The target is an AAA family ATPase from Actinomycetes, possibly a single domain of the full protein.

Target sequence: MRAVVITGAPGVGKTRLGHQLVTRYGMPAAAMDCDPIVHPWNGGEEVYDLMASTVRAALPVYREWGARVVIVTGVVLAGRAYERFQKVFEELGAEAVYYGLRADPEALAARIESDAGGRLFVEGRLAERHLDAEVPDVPGVRLVDTTRLTLMEVADAVAALERADLGPTVTGG

Starting nanobody, numbered sequentially along the chain: QVQLQESGGGLVQPGGSLRLSCAASGSVSDIVNEGWYRQPPGKQREWVATIKRSGTLWYADSVKGRFAISRDNAKNTVYLQMNDLKPEDTAVYYCNAATLYRESWGQGTQVTVSS

The two are predicted to dock like this:
């Protein structure tokens, strides 16, 4: 089973990106978003531990359902979170791949402002807090520049990288 | 631990039929689904078919209507009936079994479709 972790800059619509990608694999795939279900009362490093534990518990359910690819969004890879996820996927025998979405600060600010009635506008500086600092700069994380890309163009870019690994069963659009 | 052994591969002409078998041994009661993959020459391994413990069947679009997956629980064996074979079906075929926490793979069996 392949675990596809997508994280990084807010305002891209990572949940919608996961939904766009699941239909492109040519094999049973599913997406999960941890963001709405992982809210520990004390925050901080407890967020990372709870996210990792939630993914550890959920992946066996997806495997039993028959998923060959699970797209994981709504997670953070900052600090020790990356090593926690690596350990989870190792213990479950899952092949993990990590995509870090990035964008220039001006593009992130514009996305935040255009979401005037939404959560991102209320959070004002969400992009500044979660910009590239939340995505580790290590060989194991594939950086995708989304500065000039729409959601569908981001999906096409990620699908192209997935096709390079998995072959032509993965479609571009 | 689950061990898998494929058999039934061979050389067949286009339009022909072949039946692959995958015998499972070990902790077979832990299996939650089984399936077939194939690796064409010089290409990545691709998914072919899945049979779930419930009996639900899933197929890749490229094989729908031509291939049939089935299971004999008494023999702990999964079959892949391949009909109307085409040159593009040439590959090493692998069976797979999943438990909640692990996957097991067979060694593979060669299928060659050639005129």
């Amino acid at each position: 089973m392949r675990a596809v972790v997508i994280t990084g800059a807010p305002g891209v619509g990572k949940t919608r990106l996961g939904h766009q990608l699941v239909t492109r694999y040519g094999m049973p795939a599913a997406a999960m978003d941890c963001d709405p279900i992982v809210h520990p009362w004390n925050g901080g490093e407890e967020v990372y531990d709870l996210m990792a534990s939630t993914v550890r518990a959920a992946l066996p359910v997806y495997r039993e359902w028959g998923a060959r690819v699970v797209i994981v969004t709504g997670v953070v890879l900052a600090g020790r979170a990356y090593e926690r996820f690596q350990k989870v996927f190792e213990e479950l025998g899952a092949e993990a791949v990590y995509y870090g979405l990035r964008a220039d600060p001006e593009a992130l600010a514009a996305r935040i402002e255009s979401d005037a009635g939404g959560r991102l506008f209320v959070e004002g500086r969400l992009a500044e807090r979660h910009l590239d600092a939340e995505v580790p700069d290590v060989p194991g994380v594939r950086l995708v520049d989304t500065t000039r890309l729409t959601l569908m163009e981001v999906a096409d870019a990620v699908a192209a990288l997935e096709r390079a690994d998995l072959g032509p069963t993965v479609t571009g659009g | 631990q689950v061990q898998l052994q494929e058999s039934g591969g061979g050389l067949v002409q286009p339009g022909g039929s072949l039946r692959l078998s995958c015998a499972a041994s070990g902790s077979v009661s832990d299996i939650v689904n089984e399936g077939w993959y194939r690796q064409p020459p010089g290409k990545q391994r691709e998914w072919v078919a899945t049979i779930k413990r419930s009996g639900t069947l899933w197929y890749a679009d490229s094989v729908k209507g031509r291939f049939a997956i089935s299971r004999d629980n008494a023999k702990n064996t999964v079959y892949l009936q391949m009909n109307d074979l085409k040159p593009e079906d040439t590959a090493v075929y692998y069976c797979n079994a999943a438990t909640l926490y692990r996957e097991s793979w067979g060694q593979g069996t060669q299928v060659t479709v050639s005129s």

All structures and effects described here come from computational prediction rather than measurement, and real binding may differ.

The first variant carries L100V in CDR3. In the starting sequence, the binder's Leu100 rests against Pro60 and Glu64 of a target helix, and its backbone forms a hydrogen bond with the target's Arg63. Predicted affinity falls. Valine keeps the backbone bond and the contact with Glu64 but no longer reaches Pro60, so this position probably needs a longer side chain to span both residues. The starting sequence remains the parent sequence, the best design so far and the one on which each new change is made.

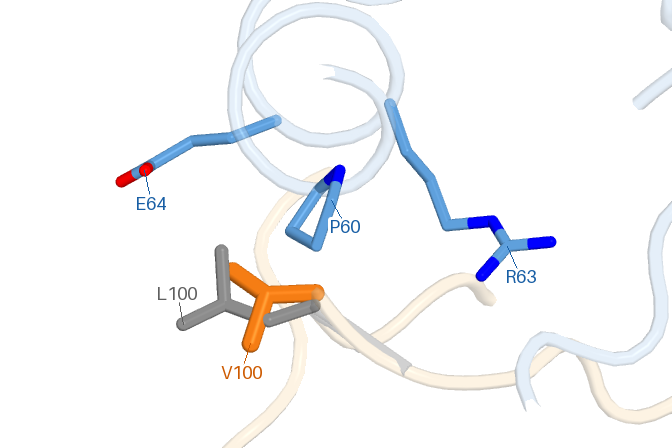
L100V beside the target's Pro60, Arg63 and Glu64, with the old side chain in gray, the new one in orange and target residues in blue. Dashes in these pictures mark polar contacts in a single prediction; the description keeps to bonds found in a majority of the models.

V32F changes a CDR1 valine that lies against the target's Glu64. The result is a large fall in predicted affinity, and Val32 stays. Phenylalanine still touches Glu64, so the contacts alone do not explain the loss. One possibility is that the ring is too bulky for the space between the loop and the helix.

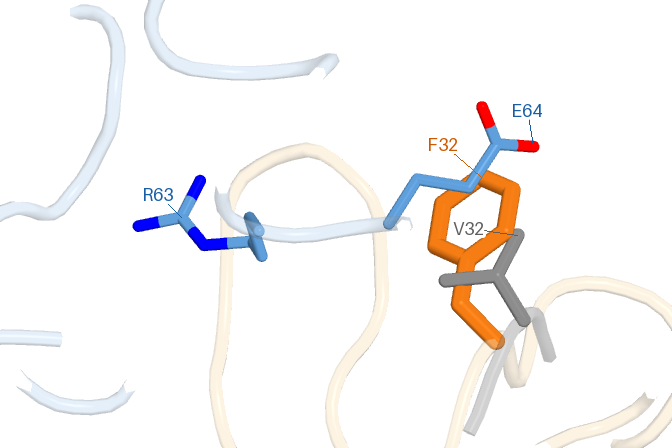
V32F with the target's Arg63 and Glu64.

The next variant combines S54D and W58F in CDR2 with A98S in CDR3. The binder's Ser54 has no lasting contact with the target, Trp58 covers the target's Pro28, Trp65 and Gly66, and Ala98 sits against Arg63. Predicted affinity falls, and none of the three is kept. Asp54 stays clear of the target and Ser98 still meets Arg63, but Phe58 reaches only Pro28. In the framework, Tyr37 stops resting on the target's Arg68, and Gln44 loses Leu166 and Gly167. The smaller ring at 58 is a plausible cause, although this variant cannot separate it from the other changes.

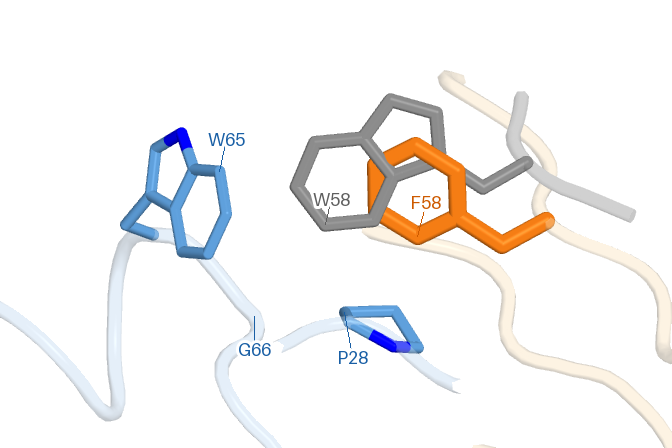
W58F with the target's Pro28, Trp65 and Gly66.

T99N alters a CDR3 threonine that only grazes the target's Arg63. With this change predicted affinity falls, so the parent sequence keeps Thr99. Asparagine is just as marginal to the interface, and the contacts offer no explanation. The branched threonine may help shape the loop.

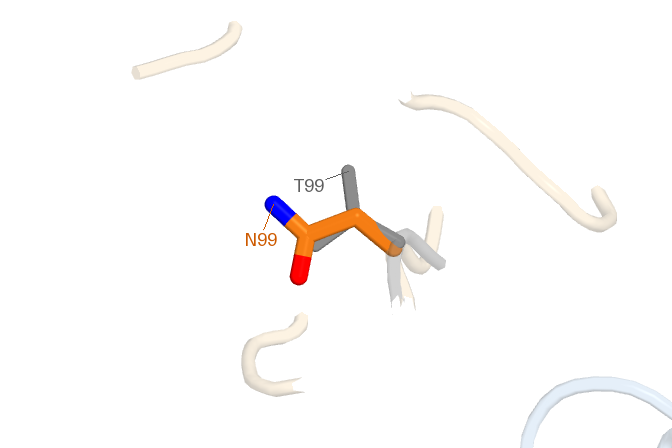
T99N, with no target residue near enough to be drawn.

W58L is a single change to the tryptophan that lies across the target's Pro28, Trp65 and Gly66. Predicted affinity falls sharply, and the change is dropped. Leucine merely brushes Pro28, while the framework residues Gln44 and Glu46 lose the target's Gly167 and Thr169, respectively. Hydrophobicity alone is evidently not enough here. The broad, flat indole probably bridges the Pro28 loop and the end of the helix in a way that neither leucine nor phenylalanine can.

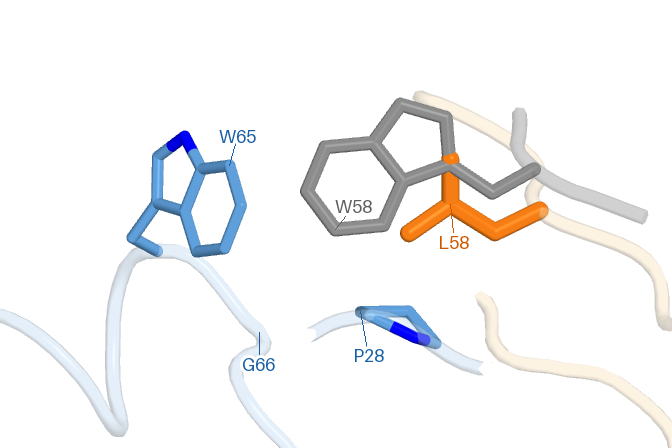
W58L with the target's Pro28, Trp65 and Gly66.

Three CDR3 changes come together in N96S, L100R and Y101M. The binder's Asn96 has only a glancing contact with the target's Arg68. Leu100 lies on Pro60 and Glu64, Tyr101 lies on Pro60 and Leu92, and both bond to Arg63 through their backbones. Predicted affinity rises, and this variant becomes the parent sequence. Arg100 preserves the leucine's contacts and adds a salt bridge to Glu64. Met101 keeps Leu92 and the backbone bond but gives up Pro60, Ser96 makes no regular contact, and the binder's Glu103 now also leans against Arg63. Arginine seems well suited to position 100, since its long aliphatic stem can do the work of leucine while its tip pairs with an acid. That is the likeliest source of the gain, but the credit belongs to the three changes as a set.

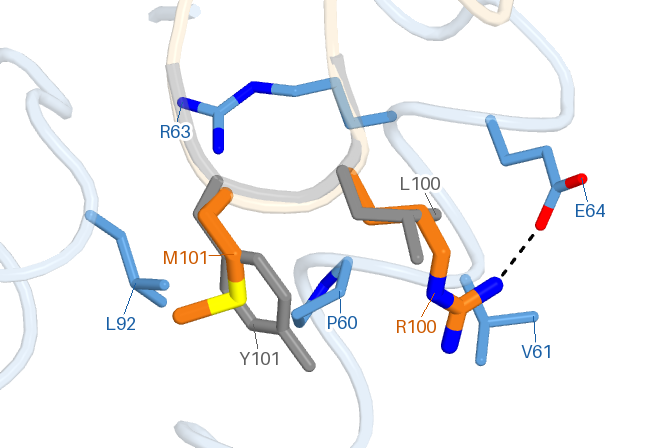
L100R and Y101M with the target's Pro60, Val61, Arg63, Glu64 and Leu92.

E103R reverses a charge in CDR3. The binder's Glu103 forms a salt bridge with the target's Arg63 and a hydrogen bond to the backbone of Met1, and it lies against both residues. Predicted affinity falls steeply, and the parent sequence is unchanged. The variant cannot be placed reliably on the target, so its contacts are unknown. A positive side chain beside the target's Arg63 and Arg68 would be expected to replace attraction with repulsion.

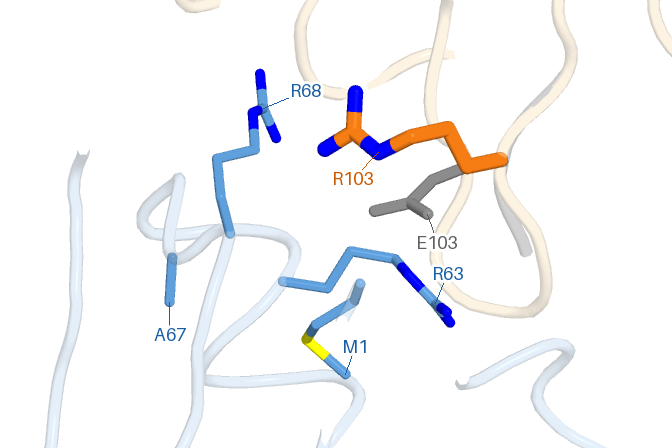
E103R overlaid on the parent sequence's pose, with the target's Met1, Arg63, Ala67 and Arg68.

E103D shortens the same glutamate, the partner of the target's Met1 and Arg63, by one methylene group. Here predicted affinity rises, and Asp103 is carried forward in the new parent sequence. Aspartate retains the bond to the Met1 backbone and forms salt bridges with both Arg63 and Arg68. It no longer nestles against Met1 and Arg63, and the binder's Asn33 loses a hydrogen bond to Arg68. The shorter side chain appears to hold its carboxylate where both arginines can share it, which may outweigh those losses.

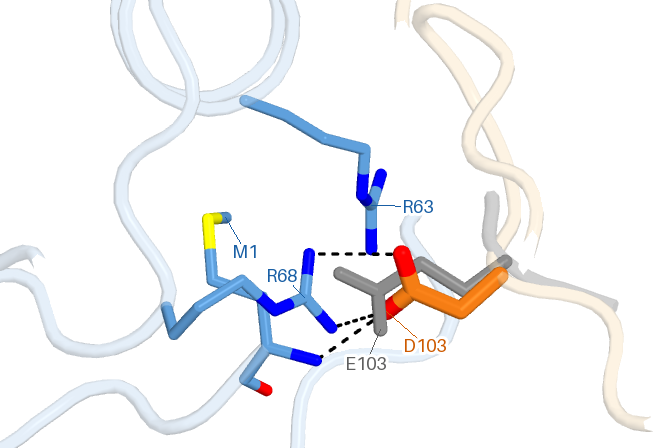
E103D with the target's Met1, Arg63 and Arg68.

W58A, R100K and D103A are made together. The binder's Trp58 covers the target's Pro28, Trp65 and Gly66; Arg100 contacts Pro60, Arg63 and Glu64; and Asp103 links Met1, Arg63 and Arg68. A large fall in predicted affinity follows, and the variant is set aside. No dependable binding arrangement emerges. Lysine conserves the charge at 100, but the alanines remove the broad ring and the acid at once, probably weakening two separate anchors. The share of each change is unknown.

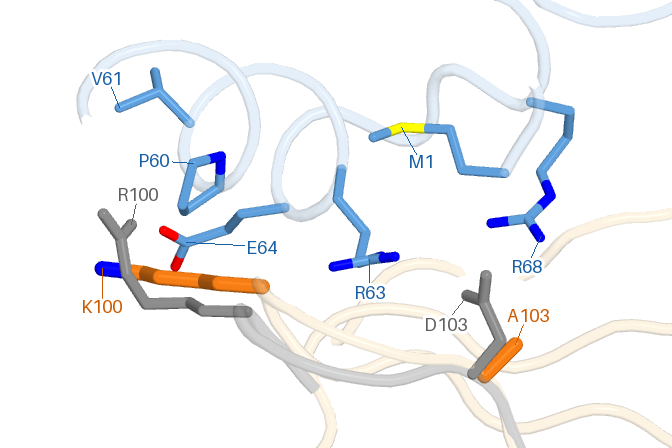
R100K and D103A overlaid on the parent sequence's pose, with the target's Met1, Pro60, Arg63, Glu64 and Arg68.

Another CDR3 variant carries A98Y, T99Q and M101D. The binder's Ala98 sits against the target's Arg63, Thr99 only skims it, and Met101 bonds to it through the backbone while resting on Leu92. Predicted affinity falls far below that of the parent sequence, which is retained. The model finds no convincing position for this binder. Tyrosine may crowd the space beside Arg63, and aspartate would bring a negative charge next to the greasy Leu92 and the acidic Glu91, but neither explanation is tested alone.

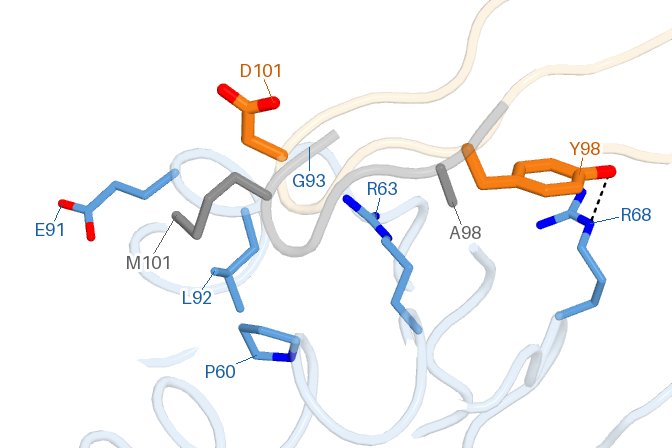
A98Y and M101D with the target's Pro60, Arg63, Arg68, Glu91 and Leu92.

V32G, K52M and M101Y change one residue in each CDR. The binder's Val32 touches the target's Glu64. Lys52, in CDR2, lies along Trp65 and donates a hydrogen bond to its backbone, while Met101 contacts Leu92 and Arg63. For this combination predicted affinity falls, and it is not adopted. Gly32 scarcely reaches Glu64, and Met52 stays against Trp65 without the hydrogen bond. Tyr101 touches Pro60 as well as Leu92, but the backbone bond to Arg63 is gone. Elsewhere, the binder's Asn33 gains a contact with Gly66, Trp47 with Gly26, and Arg53 forms a salt bridge with Glu64, while Gln44 and Glu46 lose contacts with the target's Leu166, Gly167 and Thr169. The binder seems to shift, with the new contacts failing to make up for the old.

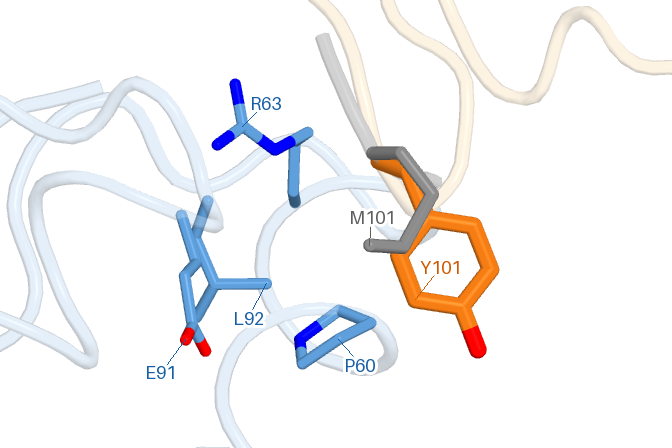
M101Y with the target's Pro60, Arg63, Glu91 and Leu92.

The following variant has K52R, A98G and R100H. In the parent sequence, Lys52 engages the side chain and backbone of the target's Trp65, Ala98 touches Arg63, and Arg100 lies over Pro60 and pairs with Glu64. The fall in predicted affinity is large, and all three changes are discarded. Arg52 reproduces the lysine's contacts, but Gly98 loses Arg63. His100 keeps its place on the helix, with a hydrogen bond to Glu64 instead of the salt bridge. The binder's Asn33 also loses its bond to the Glu64 backbone, Met101 its bond to Arg63, and Gln44 its contact with Gly167. A weaker charge interaction and a more flexible CDR3 could both contribute, though the changes cannot be judged individually.

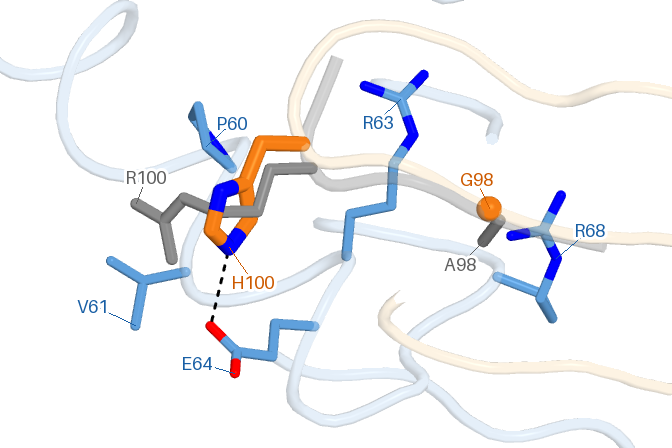
A98G and R100H with the target's Pro60, Val61, Arg63, Glu64 and Arg68.

K52A acts only on the lysine that runs along the target's Trp65 and bonds to its backbone. Predicted affinity falls markedly, so Lys52 stays. Alanine hardly meets Trp65 and has no side-chain donor. The binder's Trp47 picks up Gly26, but Asn33 loses the Glu64 backbone and Gln44 loses Gly167. Lysine probably serves two purposes, with its carbon chain covering the tryptophan and its amine meeting a backbone carbonyl at the end of the helix.

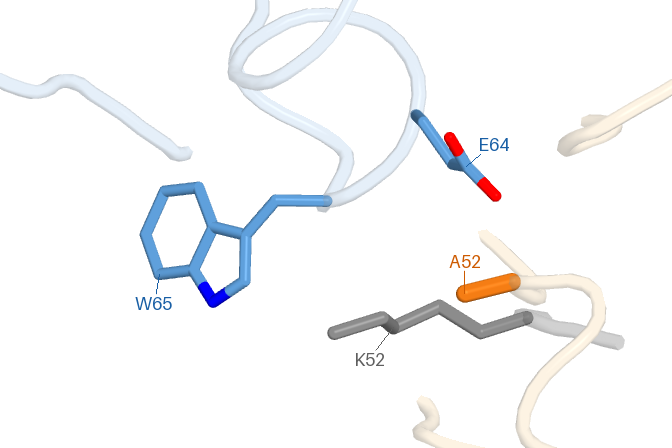
K52A with the target's Glu64 and Trp65.

K52G removes that side chain altogether, at the same contact with the target's Trp65. Predicted affinity again falls a long way, and the parent sequence stands. Gly52 has no persistent contact with the target. The binder's Gln44 forms new hydrogen bonds to the backbones of Asp165 and Gly167, though it no longer lies against the latter, and Trp47 reaches Gly26. Meanwhile Asn33 loses its bond to Glu64, and Tyr37 stops resting on Arg68. As with alanine, gains in the framework apparently cannot replace a long side chain on Trp65.

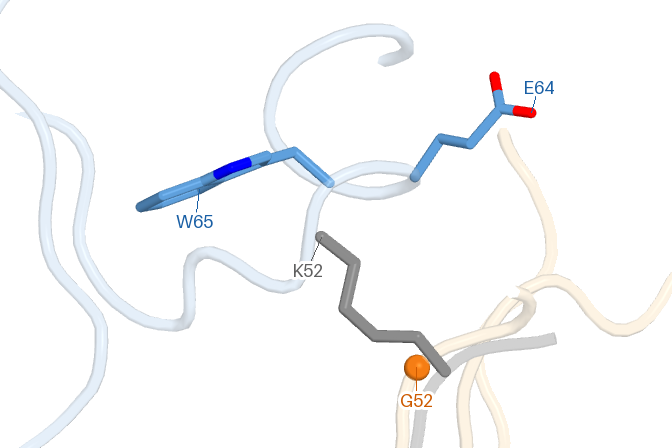
K52G with the target's Glu64 and Trp65.

N33K changes a CDR1 asparagine that forms hydrogen bonds to the backbones of the target's Arg63 and Glu64. The variant shows a steep fall in predicted affinity and is not kept. Its position on the target is too uncertain for contacts to be assigned. A compact amide likely fits against these backbone groups, whereas lysine may overshoot them and brings a positive charge near the target's arginines.

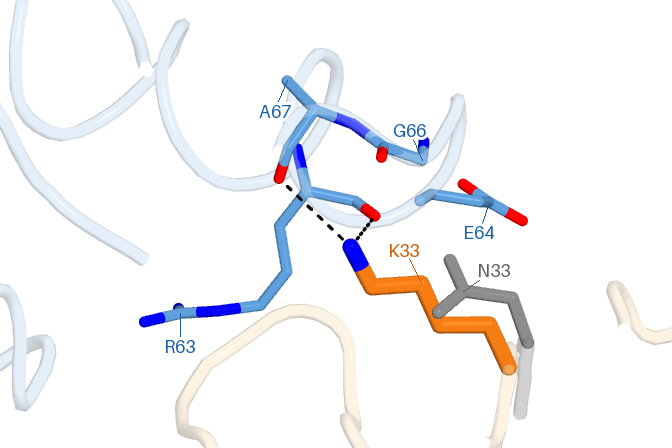
N33K with the target's Arg63, Glu64, Gly66 and Ala67.

R100L, R102N and D103R alter the charged residues of CDR3. The binder's Arg100 pairs with the target's Glu64, Arg102 forms a hydrogen bond to the backbone of Glu91, and Asp103 pairs with Arg63 and Arg68 while bonding to Met1. Predicted affinity falls heavily, leaving the parent sequence in place. No trustworthy complex is obtained. Arginine at 103 has the same effect alone in the earlier variant, so it may be sufficient to explain this result, and little can be concluded about the other two changes.

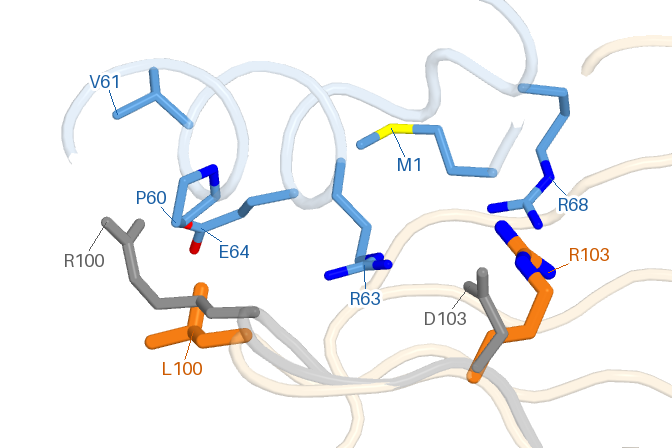
R100L and D103R overlaid on the parent sequence's pose, with the target's Met1, Pro60, Arg63, Glu64 and Arg68.

D103Y puts an aromatic residue in place of the aspartate that bonds to the target's Met1 backbone and bridges Arg63 and Arg68. Predicted affinity falls sharply, and Asp103 is retained. Tyrosine lies against Met1, Arg63 and Arg68 and forms hydrogen bonds with Arg68 and the Ala67 backbone. The binder's Asn33 and Thr50 also gain bonds to Arg68. However, the salt bridges disappear, as do the bonds from Asn33 to Glu64 and from Arg102 to Glu91. Well connected as the tyrosine is, this basic patch seems to need an opposite charge more than a filled space.

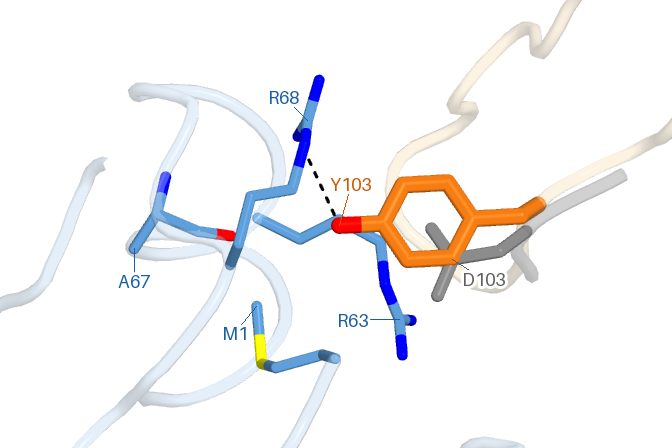
D103Y with the target's Met1, Arg63, Ala67 and Arg68.

The best design overall carries N96S, L100R, Y101M and E103D. Its predicted affinity is far higher than that of the starting nanobody, and its interface is modelled with confidence.

Final sequence: QVQLQESGGGLVQPGGSLRLSCAASGSVSDIVNEGWYRQPPGKQREWVATIKRSGTLWYADSVKGRFAISRDNAKNTVYLQMNDLKPEDTAVYYCSAATRMRDSWGQGTQVTVSS

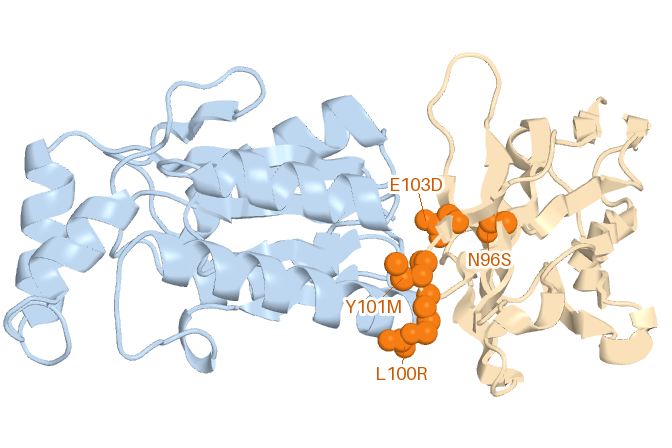
The final complex, with the target in pale blue, the binder in pale orange and the side chains that differ from the start as orange spheres.

The predictions favor a binder that grips the target from Pro60 to Arg68 with matching charges. Binder position 103 does best with a short acid that reaches both Arg63 and Arg68. Position 100 suits a long side chain that covers Pro60, preferably an arginine that also pairs with Glu64, although that preference rests on combined changes. Beside it, the best design has a small Ala98 against Arg63 and a hydrophobic Met101 on Leu92. At the end of the helix, the predictions favor the compact amide of Asn33 for the target backbone, the long donor Lys52 along Trp65, and the full ring of Trp58 across Pro28, Trp65 and Gly66. The framework's Tyr37, Gln44, Glu46 and Trp47 extend the interface but are not varied.

The changes expected to weaken binding are arginine or tyrosine at 103, lysine at 33, a bulky ring at 32, and shorter side chains at 52, 58 or 100. Even Thr99, at the margin of the interface, is preferred over asparagine. In these predictions, new contacts elsewhere do not compensate for losing the acid at 103 or the hold on the target's Trp65.